Varying a minibinder against the spore protein Tlp

The surface this minibinder covered on Tlp, a small, acid-soluble spore protein from Bacillaceae, ran along a helix rich in aspartate and glutamate and into a loop bearing a phenylalanine. The binder, 94 residues long, faced it with its second and third helices. All structures and outcomes described here were computed, and none was confirmed by experiment.

Target sequence: MKANADDRRDNAEKLKSMVQDTIENIHDAEASLEFTDSDIQKKAIKEKNQRRKQSIESMRNEIKDESKQ

Starting binder: SINAEGMNEEEFMAHLRGLEARLERLERILAGEATEAELRAILQSLNSIGATLRVYFEAIRALPRAEREAVRQRIRRIFDRLRSIKERAKRALQ

Predicted starting complex, target first:
Amino acid sequence: MKANADDRRDNAEKLKSMVQDTIENIHDAEASLEFTDSDIQKKAIKEKNQRRKQSIESMRNEIKDESKQ
Amino acid sequence: SINAEGMNEEEFMAHLRGLEARLERLERILAGEATEAELRAILQSLNSIGATLRVYFEAIRALPRAEREAVRQRIRRIFDRLRSIKERAKRALQ
Repeated sequence: MKANADDRRDNAEKLKSMVQDTIENIHDAEASLEFTDSDIQKKAIKEKNQRRKQSIESMRNEIKDESKQ
Repeated sequence: SINAEGMNEEEFMAHLRGLEARLERLERILAGEATEAELRAILQSLNSIGATLRVYFEAIRALPRAEREAVRQRIRRIFDRLRSIKERAKRALQ
């Protein structure tokens, strides 16, 4: 049985909202870097943002797959 | 150590108003003839305030979505003021 079109649209909209939240989290973290003294902490922030970018890529691929169904 | 765990929107706004009051004091120092020691103390204060705001950015994710954006935007406006103060202090140190 296939998920109906309303279920796929709801999933895609949820994923789009999560992508937007993750983009905002990246921007928040970037704003804080200018006022972060510790090199260790700067590196941790940049690494977390790298993981966020990878998560966005994965969610965008899933949104694409939901649209094809 | 900064602890924002469990704060609601009103508590965040009260803390942000306190940070804004600290910024106003830093701005008044810059408006006068700040010494080199005062300018360097300002730069340290900016880093302290920025660290607090970084914690708040993480903590607001526990707020209901409708409340989160108002707090986030106020935090971003404070970062803009920090940046302006930093530029002025660095220029004065030259």

Each variant was made from the best design up to that point, called the parent, and compared with it. Mutations always refer to the binder.

Leu46Phe put an aromatic ring in place of a second-helix leucine that rested against Phe35 in the target's loop. It scored below the parent. The binder could not be placed reliably, so there were no new contacts to inspect, but the larger ring may have crowded the loop.

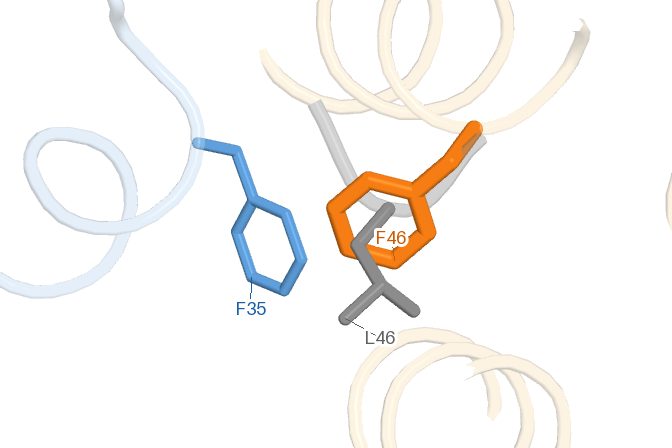
Leu46Phe beside Tlp's Phe35, with the old side chain in gray, the new one in orange and target residues in blue. Dashes in these pictures mark polar contacts in a single prediction; only those that persist from model to model count as bonds in the text.

Arg65Tyr/Phe79Ile/Arg83Asn changed the third helix. Arg65 had bonded to Tlp's Ser17 and Asp21, Phe79 had covered its Ala31, Ser32 and Phe35, and Arg83 had formed a salt bridge with its Glu34. The combination was expected to hurt, and it left the binding geometry uncertain. Losing positive charges opposite an acidic surface was a plausible cause, though no single mutation could be blamed.

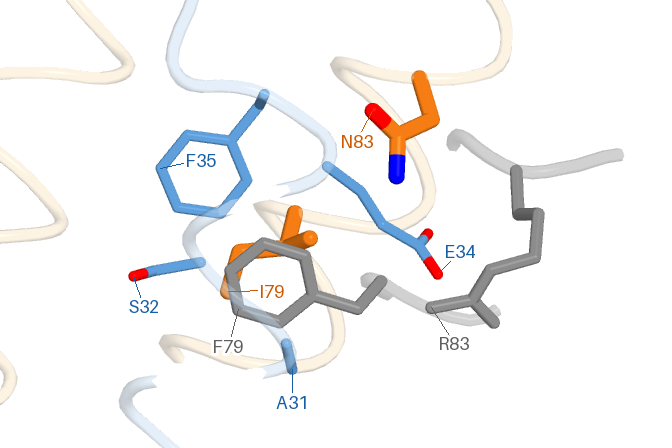
Phe79Ile and Arg83Asn with Tlp's Ala31, Ser32, Glu34 and Phe35.

Phe79Thr exchanged the ring lying over Tlp's Ala31, Ser32 and Phe35 for a small, polar side chain. This variant was expected to be a weaker binder. No dependable arrangement emerged; perhaps the hydroxyl was poorly suited to the nonpolar alanine and phenylalanine opposite.

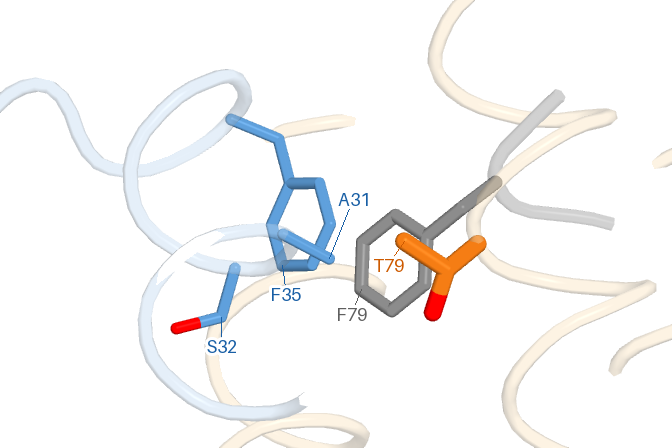
Phe79Thr with Tlp's Ala31, Ser32 and Phe35.

Asn47Arg/Phe57Met/Glu87Arg replaced an asparagine hydrogen-bonded to Tlp's Asp37, a ring lying against its Asp28, and a glutamate with no lasting target contact. Together they were predicted to destabilize the complex. With the binder's position in doubt, the contacts offered no explanation.

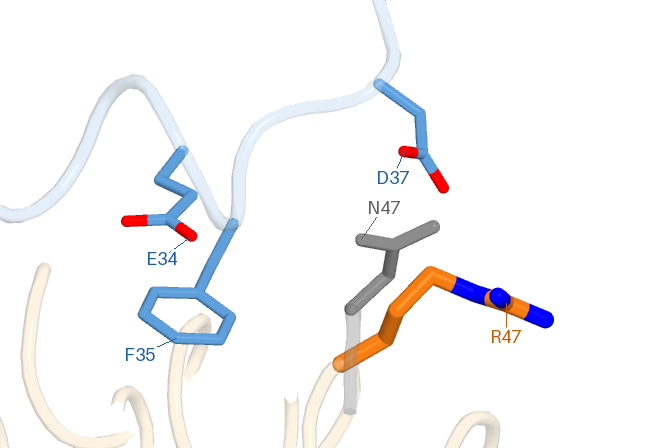
Asn47Arg near Tlp's Glu34, Phe35 and Asp37.

Arg54Met altered the middle of the second helix, where the arginine leaned on Tlp's Ser32 and hydrogen-bonded to its Thr36. The mutation was predicted to be damaging, and the complex was poorly defined. Methionine is long and flexible but cannot donate side-chain hydrogen bonds, which suggested that the arginine's polar tip mattered.

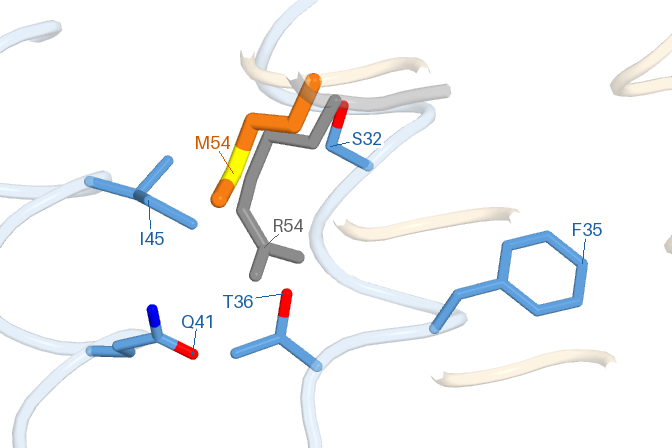
Arg54Met among Tlp's Ser32, Phe35, Thr36, Gln41 and Ile45.

Ala4Ser/Val71Ile/Asp80Arg changed one loop residue and two in the third helix, none in regular contact with Tlp. The variant scored level with the parent and was not kept. The new side chains also stayed clear of the target, probably the reason they made so little difference.

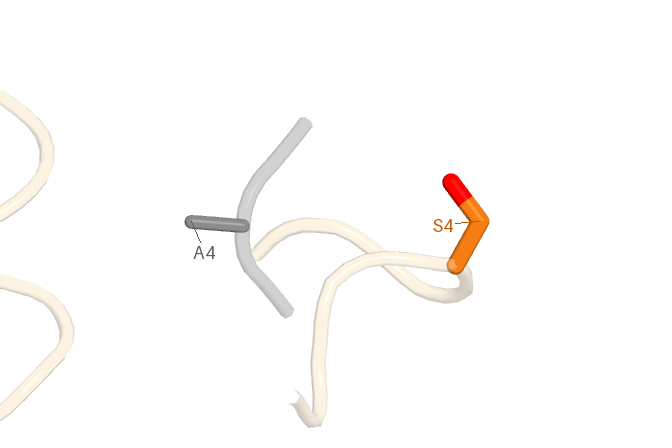
Ala4Ser, with the old binder overlaid on the new pose and no target residue near enough to draw.

Phe79Val placed a small, branched hydrocarbon where the ring had met Tlp's Ala31, Ser32 and Phe35. It scored far above the parent and took its place. Valine retained only the contact with Ala31, but the binder's Asn47 gained a backbone-to-backbone hydrogen bond with Tlp's Asp37, as did the binder's Ile49 and Gly50 with Tlp's Phe35. Meanwhile, the binder gave up Leu46's packing, Asn47's earlier hydrogen bond and Arg65's salt bridge. Removing bulk may have let the target loop settle against the second helix. Threonine has nearly the same shape as valine, so being nonpolar seemed to matter as well.

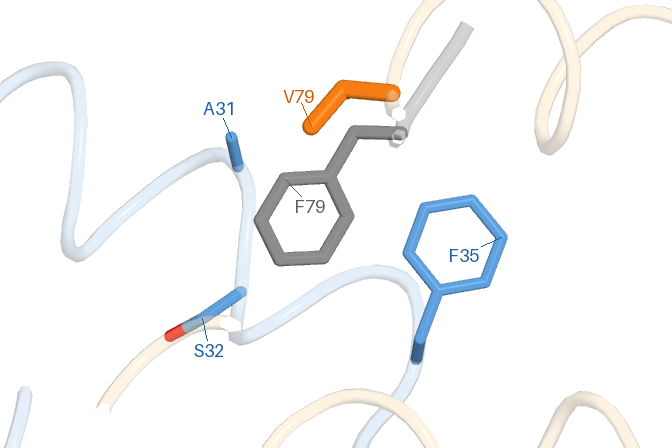
Phe79Val with Tlp's Ala31, Ser32 and Phe35.

Phe57Leu, made on the new parent, replaced the second-helix ring that lay against Tlp's Asp28. It was expected to be a much weaker binder. The prediction did not settle on a trustworthy complex, and one possibility was that this parent relied on the ring's broad surface to stay seated.

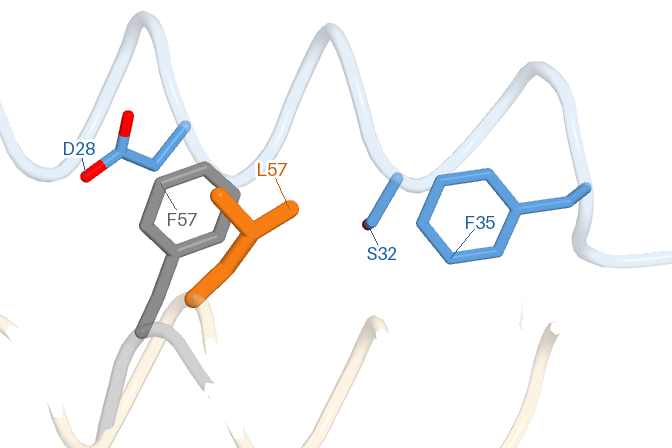
Phe57Leu with Tlp's Asp28, Ser32 and Phe35.

Glu69Gln neutralized a third-helix glutamate that sat near another negative charge, Tlp's Glu24. It was predicted to be tolerated, with no real gain, and the parent stayed. Glutamine found no steady partner, and the repulsion it removed had presumably been mild.

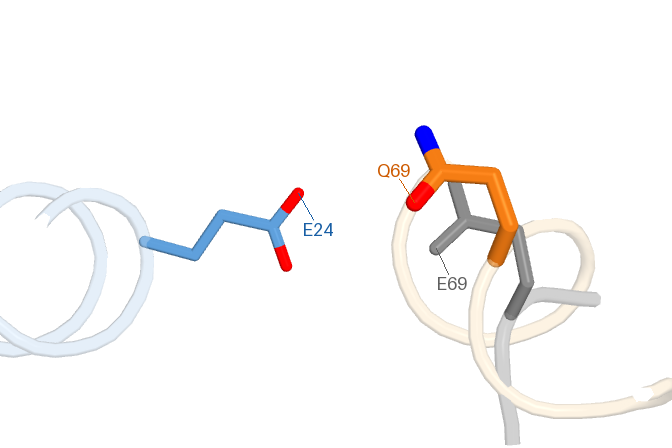
Glu69Gln and Tlp's Glu24.

Gly50Ile added a branched side chain where the binder's backbone hydrogen-bonded to that of Tlp's Phe35. This was predicted to be severely damaging. No reliable fit remained. Glycine allows a neighboring chain to come very close, and isoleucine probably occupied space that the loop needed.

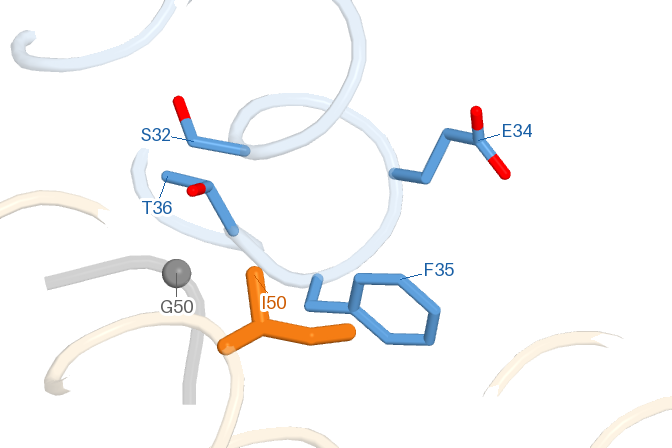
Gly50Ile overlaid on the earlier design's pose, with Tlp's Ser32, Glu34, Phe35 and Thr36.

Arg61Gln removed a positive charge from the second helix, close to Tlp's Arg52. The mutation was expected to help, and the variant became the parent. Gln61 only grazed Tlp's Asn25. Elsewhere, the binder's Arg65 bonded again to Tlp's Ser17 and Asp21, and the salt bridge to Tlp's Glu24 passed from the binder's Arg72 to its Arg76. Relieving the repulsion between arginines likely allowed the helices to sit together more comfortably.

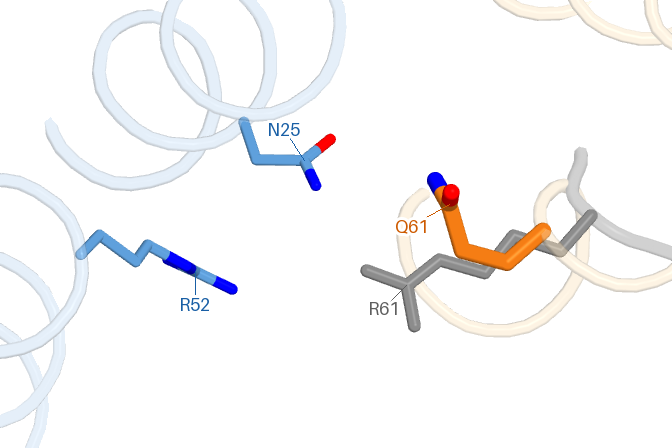
Arg61Gln with Tlp's Asn25 and Arg52.

Leu53Met/Arg54Ile/Phe57Tyr reworked the center of the second helix. Leu53 had touched Tlp's Ser32 and Phe57 its Asp28, while Arg54 had hydrogen-bonded to its Ser32, Thr36 and Gln41 and lain against its Ile45. The variant scored far below the parent, with no credible placement on the target. Loss of the arginine's hydrogen bonds may have contributed, although the three effects could not be separated.

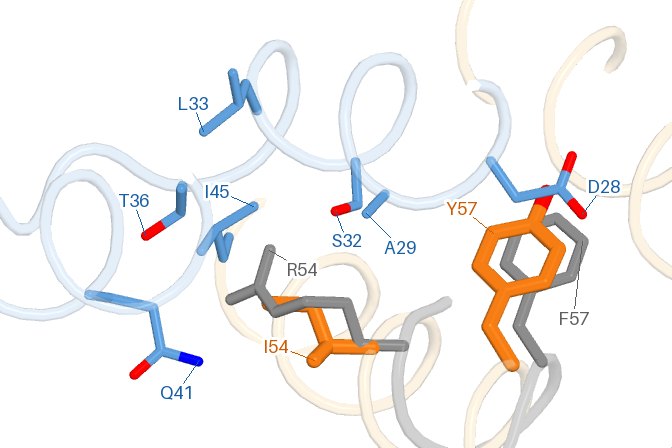
Arg54Ile and Phe57Tyr with target residues including Asp28, Ser32, Thr36, Gln41 and Ile45.

Phe57Trp/Arg76Ala/Val79Ser enlarged the ring beside Tlp's Asp28, removed an arginine paired with its Glu24 and Asp28, and put a hydroxyl where valine brushed its Ala31 and Phe35. The set was predicted to destabilize the complex greatly. Its contacts were too uncertain to read, and crowding, lost salt bridges or added polarity could each have played a part.

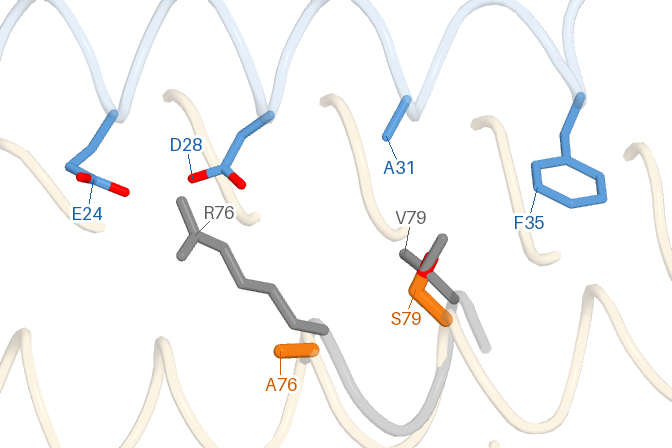
Arg76Ala and Val79Ser overlaid on the earlier design's pose, with Tlp's Glu24, Asp28, Ala31 and Phe35.

Phe57Leu/Arg68Lys/Leu82Met changed the ring against Tlp's Asp28, an arginine that scarcely reached its Asp21, and a leucine touching its Phe35. Expected to be a stronger binder, this variant was carried forward as the parent. Leu57 and Met82 kept their predecessors' partners, while Lys68 lay against Tlp's Asp21 and formed a salt bridge with it. The binder's Asn47 and Gly50 lost their backbone bonds to the loop, but Asn47 now touched Tlp's Phe35, and the binder's Arg54 bonded to the backbone of Tlp's Ser32.

Phe57Leu alone had been expected to hurt badly, so its effect appeared to depend on context. Either accompanying mutation, or the Gln61 acquired in between, could have made the difference.

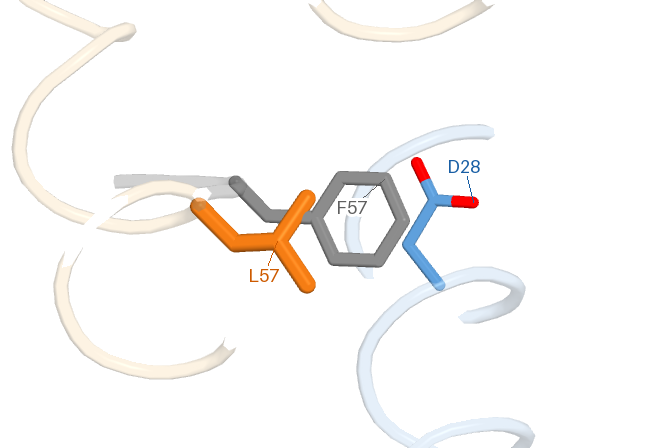
Phe57Leu and Tlp's Asp28.

Arg76Ile put a hydrocarbon in place of the third-helix arginine that bridged Tlp's Glu24 and Asp28. It was expected to hurt a great deal. Isoleucine made no lasting contact, and hydrogen bonds from the binder's Arg54 to Tlp's Gln41 and from the binder's Arg72 to Tlp's Asn25 also disappeared. This acidic patch apparently called for a long, positively charged partner.

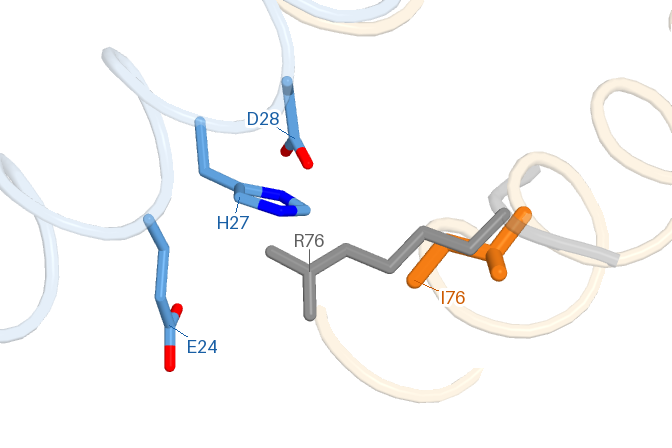
Arg76Ile with Tlp's Glu24, His27 and Asp28.

Arg54Lys kept the charge of a residue that bonded to Tlp's Gln41 and Ser32 backbone and touched its Ile45. The variant scored below the parent. Lysine still met Tlp's Ser32 and bonded to its Thr36, but did not reproduce the other interactions. Charge alone seemed insufficient, perhaps because arginine's flat tip can donate hydrogen bonds across a wider span.

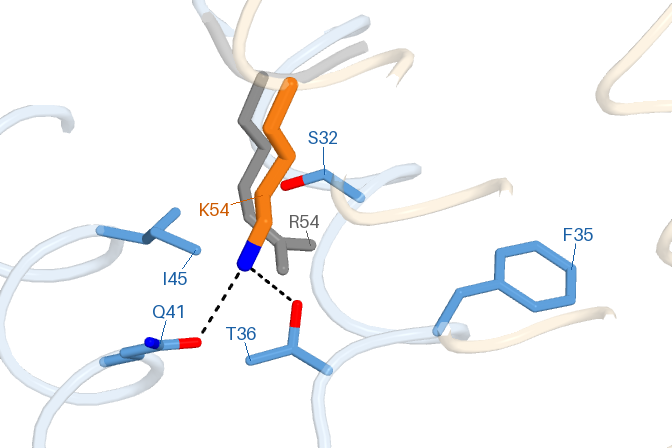
Arg54Lys among Tlp's Ser32, Phe35, Thr36, Gln41 and Ile45.

Met13Glu/Arg54Ile/Arg83Ile replaced a first-helix methionine with no regular target contact, the arginine reaching Tlp's Ser32, Gln41 and Ile45, and the arginine lying over its Glu34 and Phe35. The result was predicted to be highly damaging, and the binder's location became unclear. That agreed with the other substitutions at position 54, without isolating any one mutation.

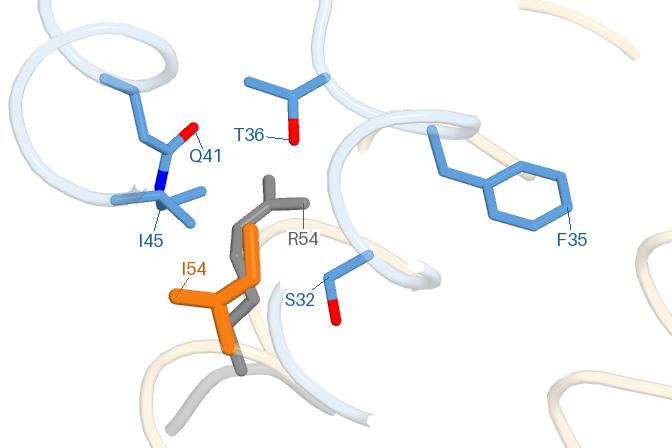
Arg54Ile among Tlp's Ser32, Phe35, Thr36, Gln41 and Ile45.

Asn47Tyr introduced a ring where asparagine touched Tlp's Phe35 and hydrogen-bonded to its Asp37. It was expected neither to help nor to hurt, and was not retained. Tyrosine spread along the target's Phe35, Thr36 and Asp37, while the binder's Arg54 moved its hydrogen bonds to the loop. Added packing may have roughly offset the bonds given up.

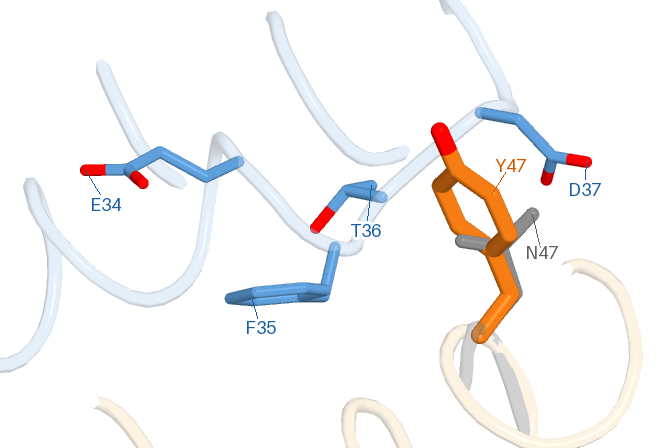
Asn47Tyr with Tlp's Glu34, Phe35, Thr36 and Asp37.

Arg83Tyr replaced the arginine that covered Tlp's Glu34 and Phe35 and formed a salt bridge with the former. It scored about the same as the parent, which was kept. Tyrosine preserved the packing and hydrogen-bonded to the backbone of Tlp's Ala31. The binder's Lys86 took over the salt bridge, probably compensating for the missing charge.

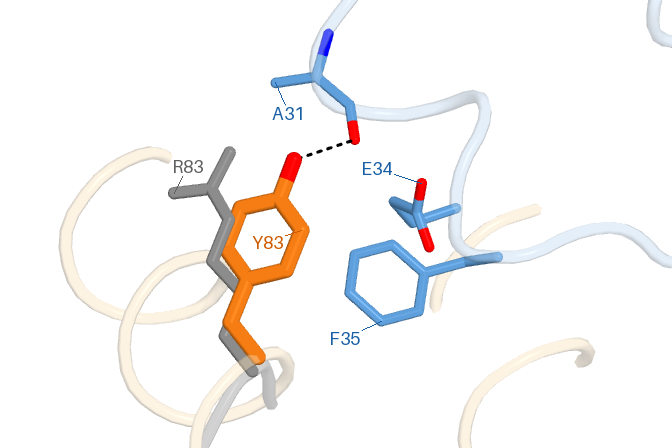
Arg83Tyr with Tlp's Ala31, Glu34 and Phe35.

The best design overall carried Phe57Leu/Arg61Gln/Arg68Lys/Phe79Val/Leu82Met. It scored far above the starting binder, and its interface was predicted with confidence.

Its sequence: SINAEGMNEEEFMAHLRGLEARLERLERILAGEATEAELRAILQSLNSIGATLRVYLEAIQALPRAEKEAVRQRIRRIVDRMRSIKERAKRALQ

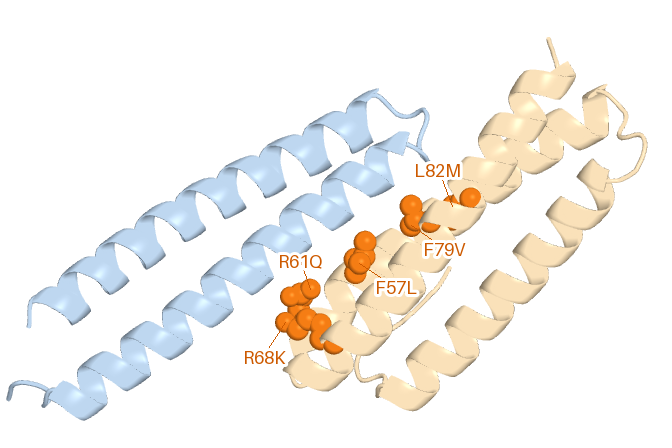
The whole final complex, with Tlp in pale blue, the binder in pale orange and side chains that differ from the start as orange spheres.

Along Tlp's acidic helix, the predictions favored long, positive side chains. The binder's Arg65, Lys68, Arg72 and Arg76 faced the target's Asp21, Glu24 and Asp28, with the clearest evidence for Arg76. Near Tlp's Lys48 and Arg52 the preference changed: the binder's Glu58 supplied the salt bridges, and neutral glutamine was preferred to arginine at binder position 61. At position 54, arginine's hydrogen-bonding tip appeared important, since every variant that replaced it scored lower.

Around Tlp's Phe35, the predictions favored a small, nonpolar valine at binder position 79 and glycine at 50, with Asn47, Met82, Arg83 and Lys86 providing the surrounding contacts. Tyrosine was tolerated at 47 or 83, while leucine at 57 was acceptable only in the company of other mutations. The changes to avoid were added bulk at 46 or 50, a large ring or polar group at 79, positive charge at 61, and loss of the arginines at 54 and 76.